Design review of a minibinder against vacuolar protein-sorting-associated protein 25

The starting design was a helical minibinder of 63 residues that rested mainly through its first and third helices on vacuolar protein-sorting-associated protein 25 from Monodopsidaceae. All structures and all gains or losses in binding described here were computed, and none was checked by experiment.

Target sequence: MVASPVPPEEALPEYHGFPPFFTLQPVLETRKMQLKLWRELVLKWHQAKGVQILKLNEWPHFANPAINRTLPLDGRREVVQSLVTSGHAEWKDDSRTTALVLWRSPQEVAASILTFIRDNGMAGNVYTVYELRAGDEITVGADFHGTEPTIFRRALEILERQGKAALFKGSSEEGDGIKFVADA

Starting design: MSDLEMLIGINPDLPLLMRLAAGEDVEPTPAQEQFLADLADLSPEQKARFARFAERARRRRER

Computed backbone of the complex, before any changes:
């Protein structure tokens, strides 16, 4: 609902069809604008798809085959690092080939979970973390469904620190139990 | 200012690149060669837009 419907692949922004966009610009002012546009593209695409993993070697929009252009890996790393510096991404690996894209903060995910629990009368029941995050029954269709496990866990920990949920140790992180506090 | 015009219009190499496109015997750097290759791959619409923007930039420098 919050995201404008950005047509993802077939209606990429005009600048994605501009060949210099794929050449890391040597002039500082031009590079700052270039990186700003790349950040916006990455964030909007991932938000529109509901995807939080960016694999630098697999994301197709670092390339535009129609104009025979590809952003080289060093440029891709600069784009992601620019997102990290602005608080909108985190590297998942030391080799810097995979990143988490934080188009929603853990605080926003936490708020969405709590709203869903309240709206569906789910307080007081115990669920596994997996059931809430990615299970095929209870939360299918919730806007947090399919959230990346690290981000989802942070969201649950926020709720626990606020006294709105309690986590119970299980056999694995995804097998942990969680119970939401009924709020009268 | 459009994002496309920003990438073109603030490039400090633009005057040299216009001279190279006109056939002047100037040795380009590797970065200038890449920019020329990018310009060569512009669509007709992008070329027309680039030409209008380059003309506006030229007029601003003459003021």
């Amino acid at each position: 609902m919050v995201a404008s419907p950005v047509p993802p692949e077939e209606a990429l922004p005009e600048y994605h069809g501009f060949p210099p966009f794929f050449t890391l610009q040597p002039v500082l002012e031009t590079r700052k604008m270039q990186l700003k546009l790349w950040r916006e593209l990455v964030l909007k695409w991932h938000q529109a798809k509901g995807v939080q993993i960016l694999k630098l070697n697999e994301w197709p929009h670092f390339a535009n085959p129609a104009i025979n252009r590809t952003l080289p890996l060093d440029g891709r790393r600069e784009v992601v690092q620019s997102l990290v510096t602005s608080g909108h991404a985190e590297w998942k690996d030391d080799s810097r080939t995979t990143a988490l894209v934080l188009w929603r903060s853990p605080q926003e995910v936490a708020a969405s979970i709590l709203t869903f629990i309240r709206d569906n009368g789910m307080a007081g029941n115990v669920y596994t973390v997996y059931e809430l995050r990615a299970g095929d029954e209870i939360t299918v269709g919730a806007d947090f469904h399919g959230t990346e496990p690290t981000i989802f866990r942070r969201a649950l920990e926020i709720l626990e620190r606020q006294g709105k949920a309690a986590l119970f140790k299980g056999s694995s992180e995804e097998g942990d139990g969680i119970k939401f506090v009924a709020d009268a | 200012m459009s994002d496309l015009e920003m990438l073109i219009g603030i490039n400090p190499d633009l005057p040299l690149l216009m001279r190279l496109a006109a056939g002047e015997d100037v040795e380009p750097t590797p970065a200038q060669e890449q920019f020329l290759a990018d310009l060569a791959d512009l669509s007709p619409e992008q070329k027309a837009r680039f030409a209008r923007f380059a003309e506006r930039a030229r007029r601003r420098r003459e003021r």

On the binder's helix 1, L4, L7 and I8 gathered around target F18, while D3, M6 and I10 lay along target L37, M33 and T30. On helix 3, F35 met target P20, and D38 joined the following loop's D41 in salt bridges to target R69. On helix 4, R49 paired with target E14.

The first step, D38S in helix 3, ranked lower than the start. The aspartate had rested against target P19 and P20, hydrogen-bonded to T23 and paired with R69. The variant could not be placed reliably, but serine is shorter and uncharged and probably could not do the same work.

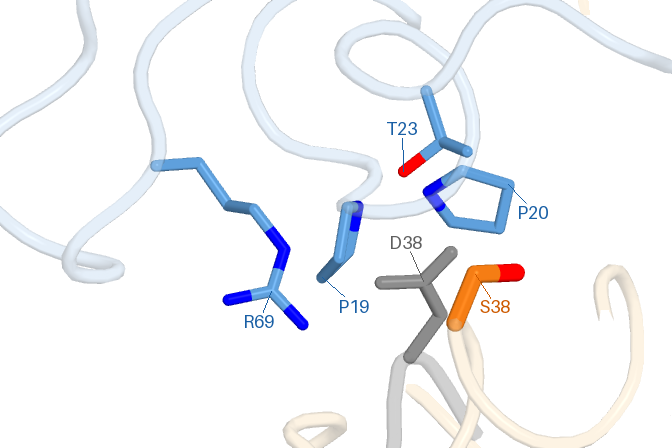
D38S beside target P19, P20, T23 and R69, with the old side chain gray, the new one orange and target residues blue. In every panel, a dashed line is a polar contact in that particular model; the text counts only contacts that most of the models share.

M6E, in helix 1, was predicted to boost binding greatly. Both side chains lay against target M33. Elsewhere, binder L4 gained contact with target E14 and Y15, binder D3 came near the like-charged target E40, and binder A37 lost a backbone hydrogen bond to target R69. Helix 1 may have settled better, though the contact at position 6 does not explain the gain. M6E was carried forward.

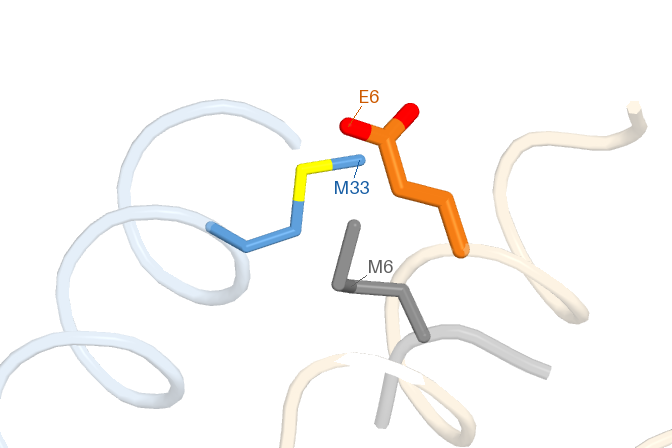
M6E beside target M33.

L7F/I10T, both in helix 1, was computed to be unfavorable relative to the best design so far. The phenylalanine kept leucine's contacts with target M33, Q34 and L37 and also reached F18, P20, F21, Q25 and T30. The threonine made a backbone hydrogen bond to target T30, which isoleucine had only grazed. The added contacts do not account for the loss, and the pair was dropped.

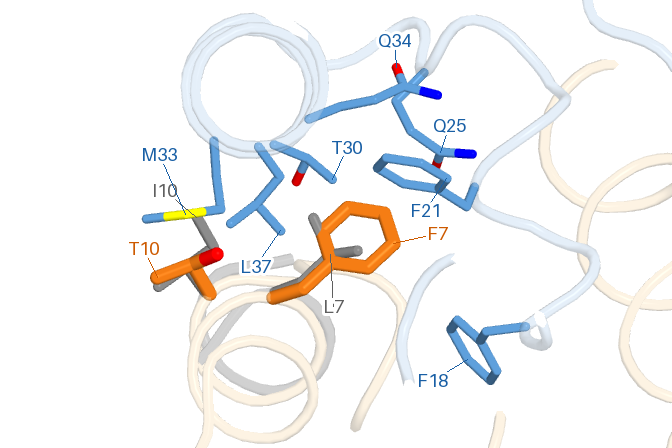
L7F/I10T among target F18, F21, Q25, T30, M33, Q34 and L37.

With E6D/L42I, the design was expected to be a much weaker binder, and its position on the target was uncertain. Binder E6 had leaned on target M33, and L42, in the loop after helix 3, on target F18 and P19. Shortening the acid or moving the leucine's branch toward the backbone could each have spoiled a fit, but the two effects were not separated.

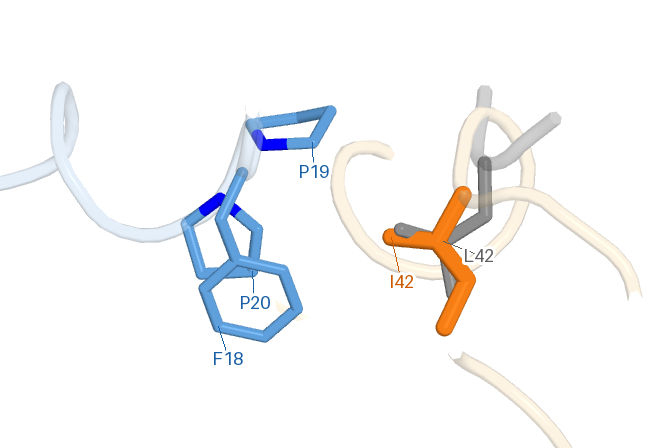
L42I beside target F18, P19 and P20.

I10T/A21I ranked far lower than the best design so far. The threonine sat more closely against target E29, T30 and M33 than isoleucine had, and hydrogen-bonded to T30. Position 21, in binder helix 2, had no lasting target contact with either side chain, so any cost of its added bulk was presumably indirect.

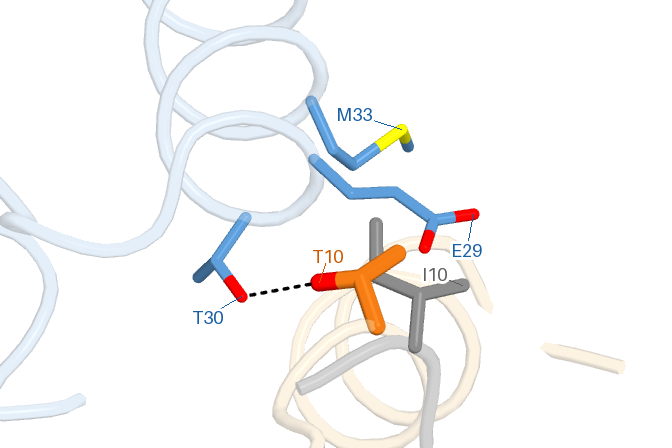
I10T beside target E29, T30 and M33.

The next step, A37E/F50I, was predicted to destabilize the complex severely and gave no dependable placement. Binder A37, in helix 3, had brushed target R69, while F50, in helix 4, had rested on target F18. Either the new charge or the loss of the aromatic ring could have been responsible.

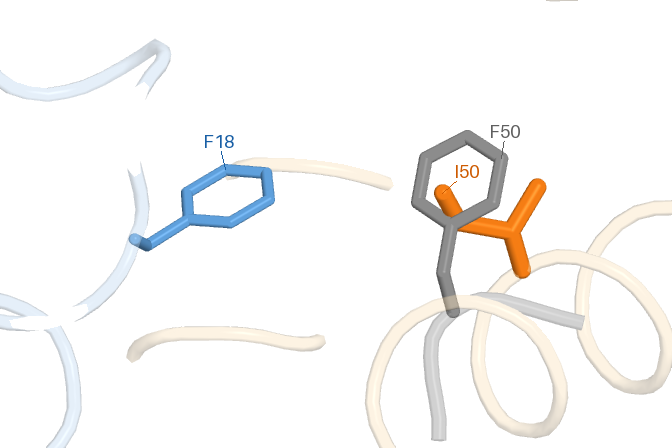
F50I beside target F18.

L7F/L20I ranked about level with the best design so far and was not kept. The phenylalanine again spread from target F18 and F21 across to M33 and L37, and binder I10 moved into firmer contact with target E29. Position 20, in binder helix 2, stayed off the interface. The changes may both have been neutral, or may have offset each other.

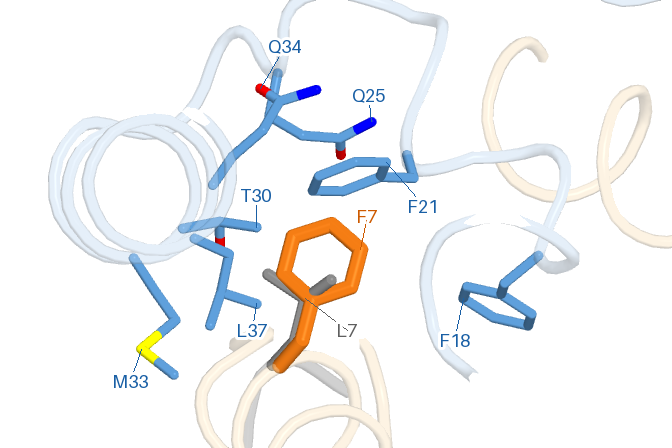
L7F among target F18, F21, Q25, T30, M33, Q34 and L37.

S2K/D38Q was computed to be highly unfavorable, leaving no trustworthy model of the complex. Binder S2, just ahead of helix 1, had only skimmed target E14, whereas D38 had engaged target P19, P20, T23 and R69. Glutamine can form hydrogen bonds but no salt bridge. Together with D38S, this suggested that the charge at position 38 mattered, although the lysine may have added to the loss.

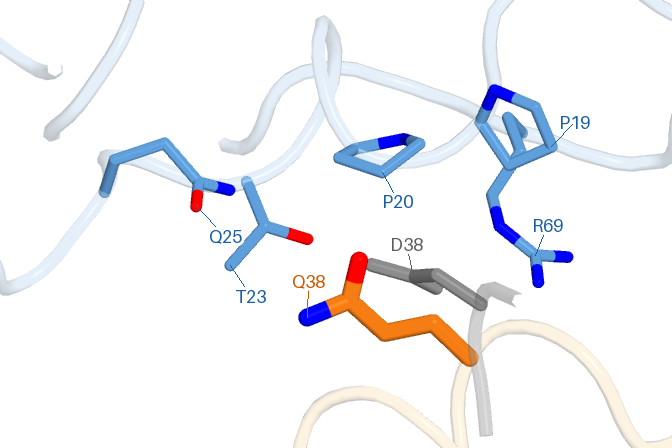
D38Q beside target P19, P20, T23, Q25 and R69.

L7E/I10V was predicted to diminish binding sharply, and the new contacts could not be established. Binder L7 had nestled against target M33, Q34 and L37, a largely nonpolar patch where burying a carboxylate should be costly. That seems a likelier cause than trimming the lightly engaged binder I10, but neither change was tried alone.

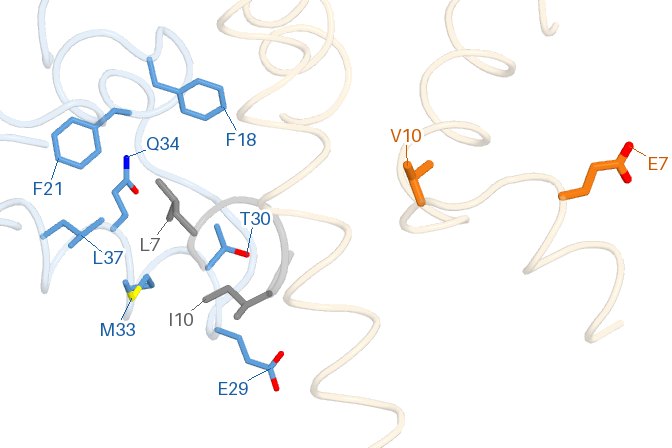
L7E/I10V laid onto the earlier design's pose, with target F18, F21, E29, T30, M33, Q34 and L37.

I10T on its own ranked lower. The threonine again drew close to target E29, T30 and M33 and hydrogen-bonded to T30, and binder N11 added a backbone hydrogen bond to the same residue. These bonds may not have repaid the cost of taking a hydroxyl out of water. Since I10T/A21I had fallen further, A21I probably carried a penalty of its own.

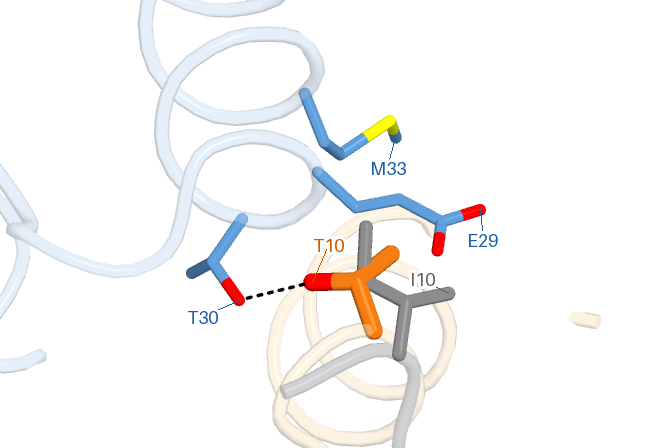
I10T with target E29, T30 and M33.

A37E alone was expected to give a far weaker binder, one with no settled position on the target. The alanine's light contact with target R69 does not explain this, since an acid near an arginine might seem attractive. One possibility is that it crowded the negative charges of binder D38 and D41. The result also meant that the loss with A37E/F50I said little about F50I.

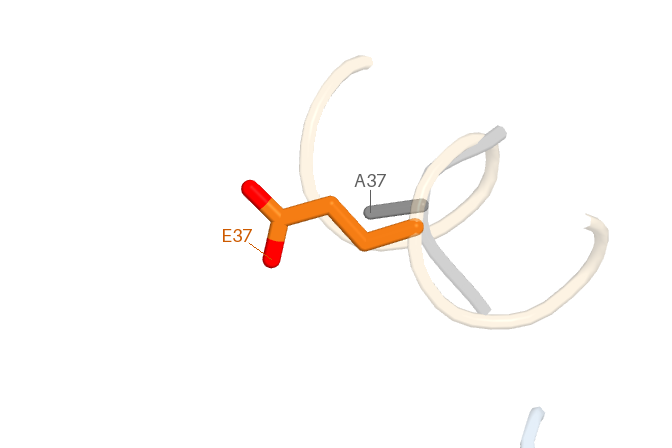
A37E, with no target residue near enough to be drawn.

D3I, in helix 1, was predicted to destabilize the complex greatly. The aspartate had lain against target Y15 and L37, close to the negative charge of E40, so a nonpolar replacement might have relieved repulsion. No reliable arrangement emerged, however, and the old contacts leave the loss unexplained. Aspartate often steadies the first turn of a helix, which may have been its role here.

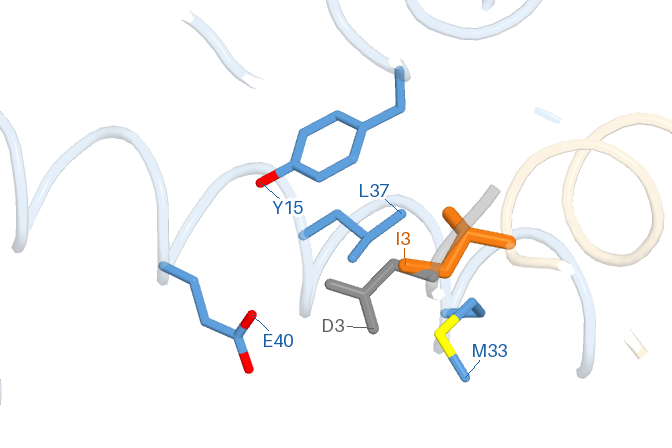
D3I beside target Y15, M33, L37 and E40.

L7F/Q34A ranked higher, and both changes joined M6E in the best design so far. The ring once more added target F18, P20, F21, Q25 and T30 to the leucine's contacts, while alanine at binder position 34, in helix 3, gave up glutamine's contact with target T23. L7F had made the same contacts in pairs that brought no gain, so the benefit may have come from Q34A, or from the ring once it was free of a costly partner change.

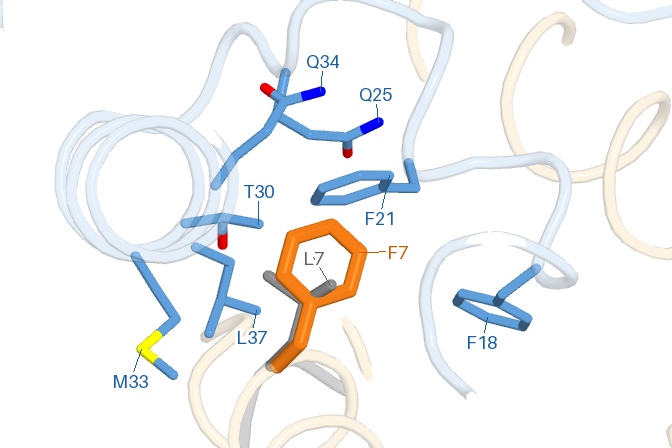
L7F with target F18, F21, Q25, T30, M33, Q34 and L37.

Q32A/F53L was computed to be favorable against that new design and was also kept. Binder position 32, in helix 3, remained off the interface, and the leucine in helix 4 just reached target E14, where phenylalanine had made no steady contact. Elsewhere, binder F35 gained contact with target F18, binder L39 met target P20, and binder D38 added a backbone hydrogen bond to target R69. In exchange, binder F7 left target P20, binder L42 left target F18, and binder D41 lost its salt bridge to target R69. The pair may have acted indirectly by reseating helix 3.

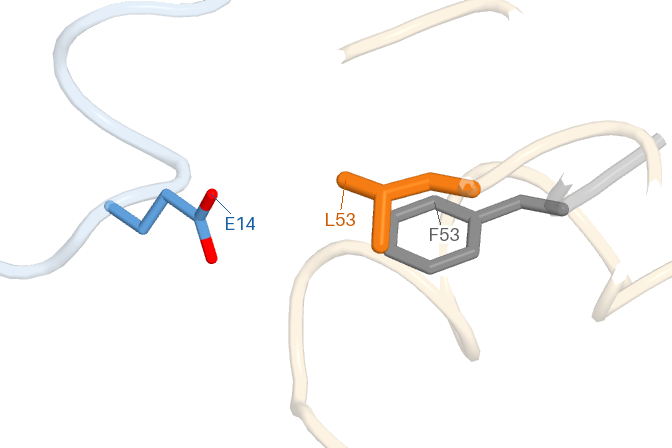
F53L beside target E14.

A48E, in helix 4, left predicted binding essentially unchanged and was not adopted. Neither side chain made a lasting contact with the target, which probably explains why the added charge was tolerated.

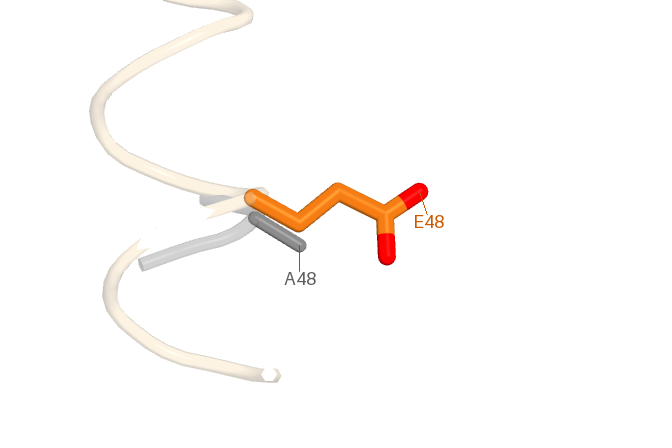
A48E, with no target residue close enough to be shown.

The best design overall carried M6E/L7F/Q32A/Q34A/F53L. It ranked far higher than the start, and its interface was predicted with confidence.

Final design: MSDLEEFIGINPDLPLLMRLAAGEDVEPTPAAEAFLADLADLSPEQKARFARLAERARRRRER

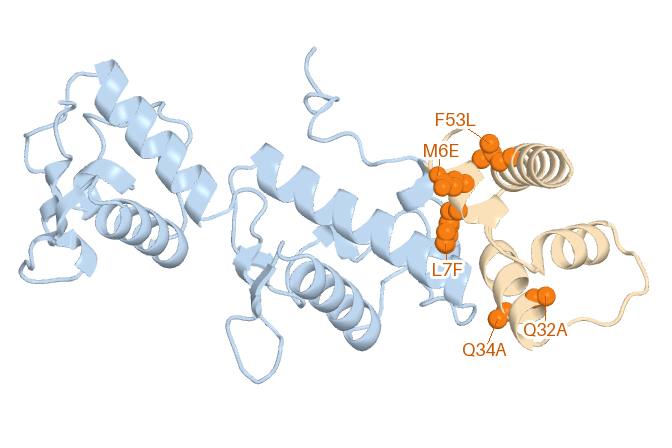
The final complex, with the target pale blue, the binder pale orange and side chains that differ from the start as orange spheres.

The predictions favor a binder that surrounds target F18, P19 and P20 with nonpolar side chains, supplied here by L4, F7, I8, F35, L39, L42 and F50. At binder position 7 they favor a hydrophobic residue, with phenylalanine spanning target F18 to L37, though it ranked higher only alongside Q34A. Around this core they favor aspartate at binder position 38, facing target T23 and R69, glutamate at 6, aspartate at 3 and isoleucine at 10. Binder R49 kept its salt bridge to target E14 but was never varied, and A32 and L53 were favored as a pair.

They argue against removing the acids at binder positions 3 and 38, adding one at 37 or probably at 7, and placing threonine at 10 despite its hydrogen bonds. E6D/L42I and A21I also call for caution, since changes that looked conservative or lay off the interface could still accompany large predicted losses.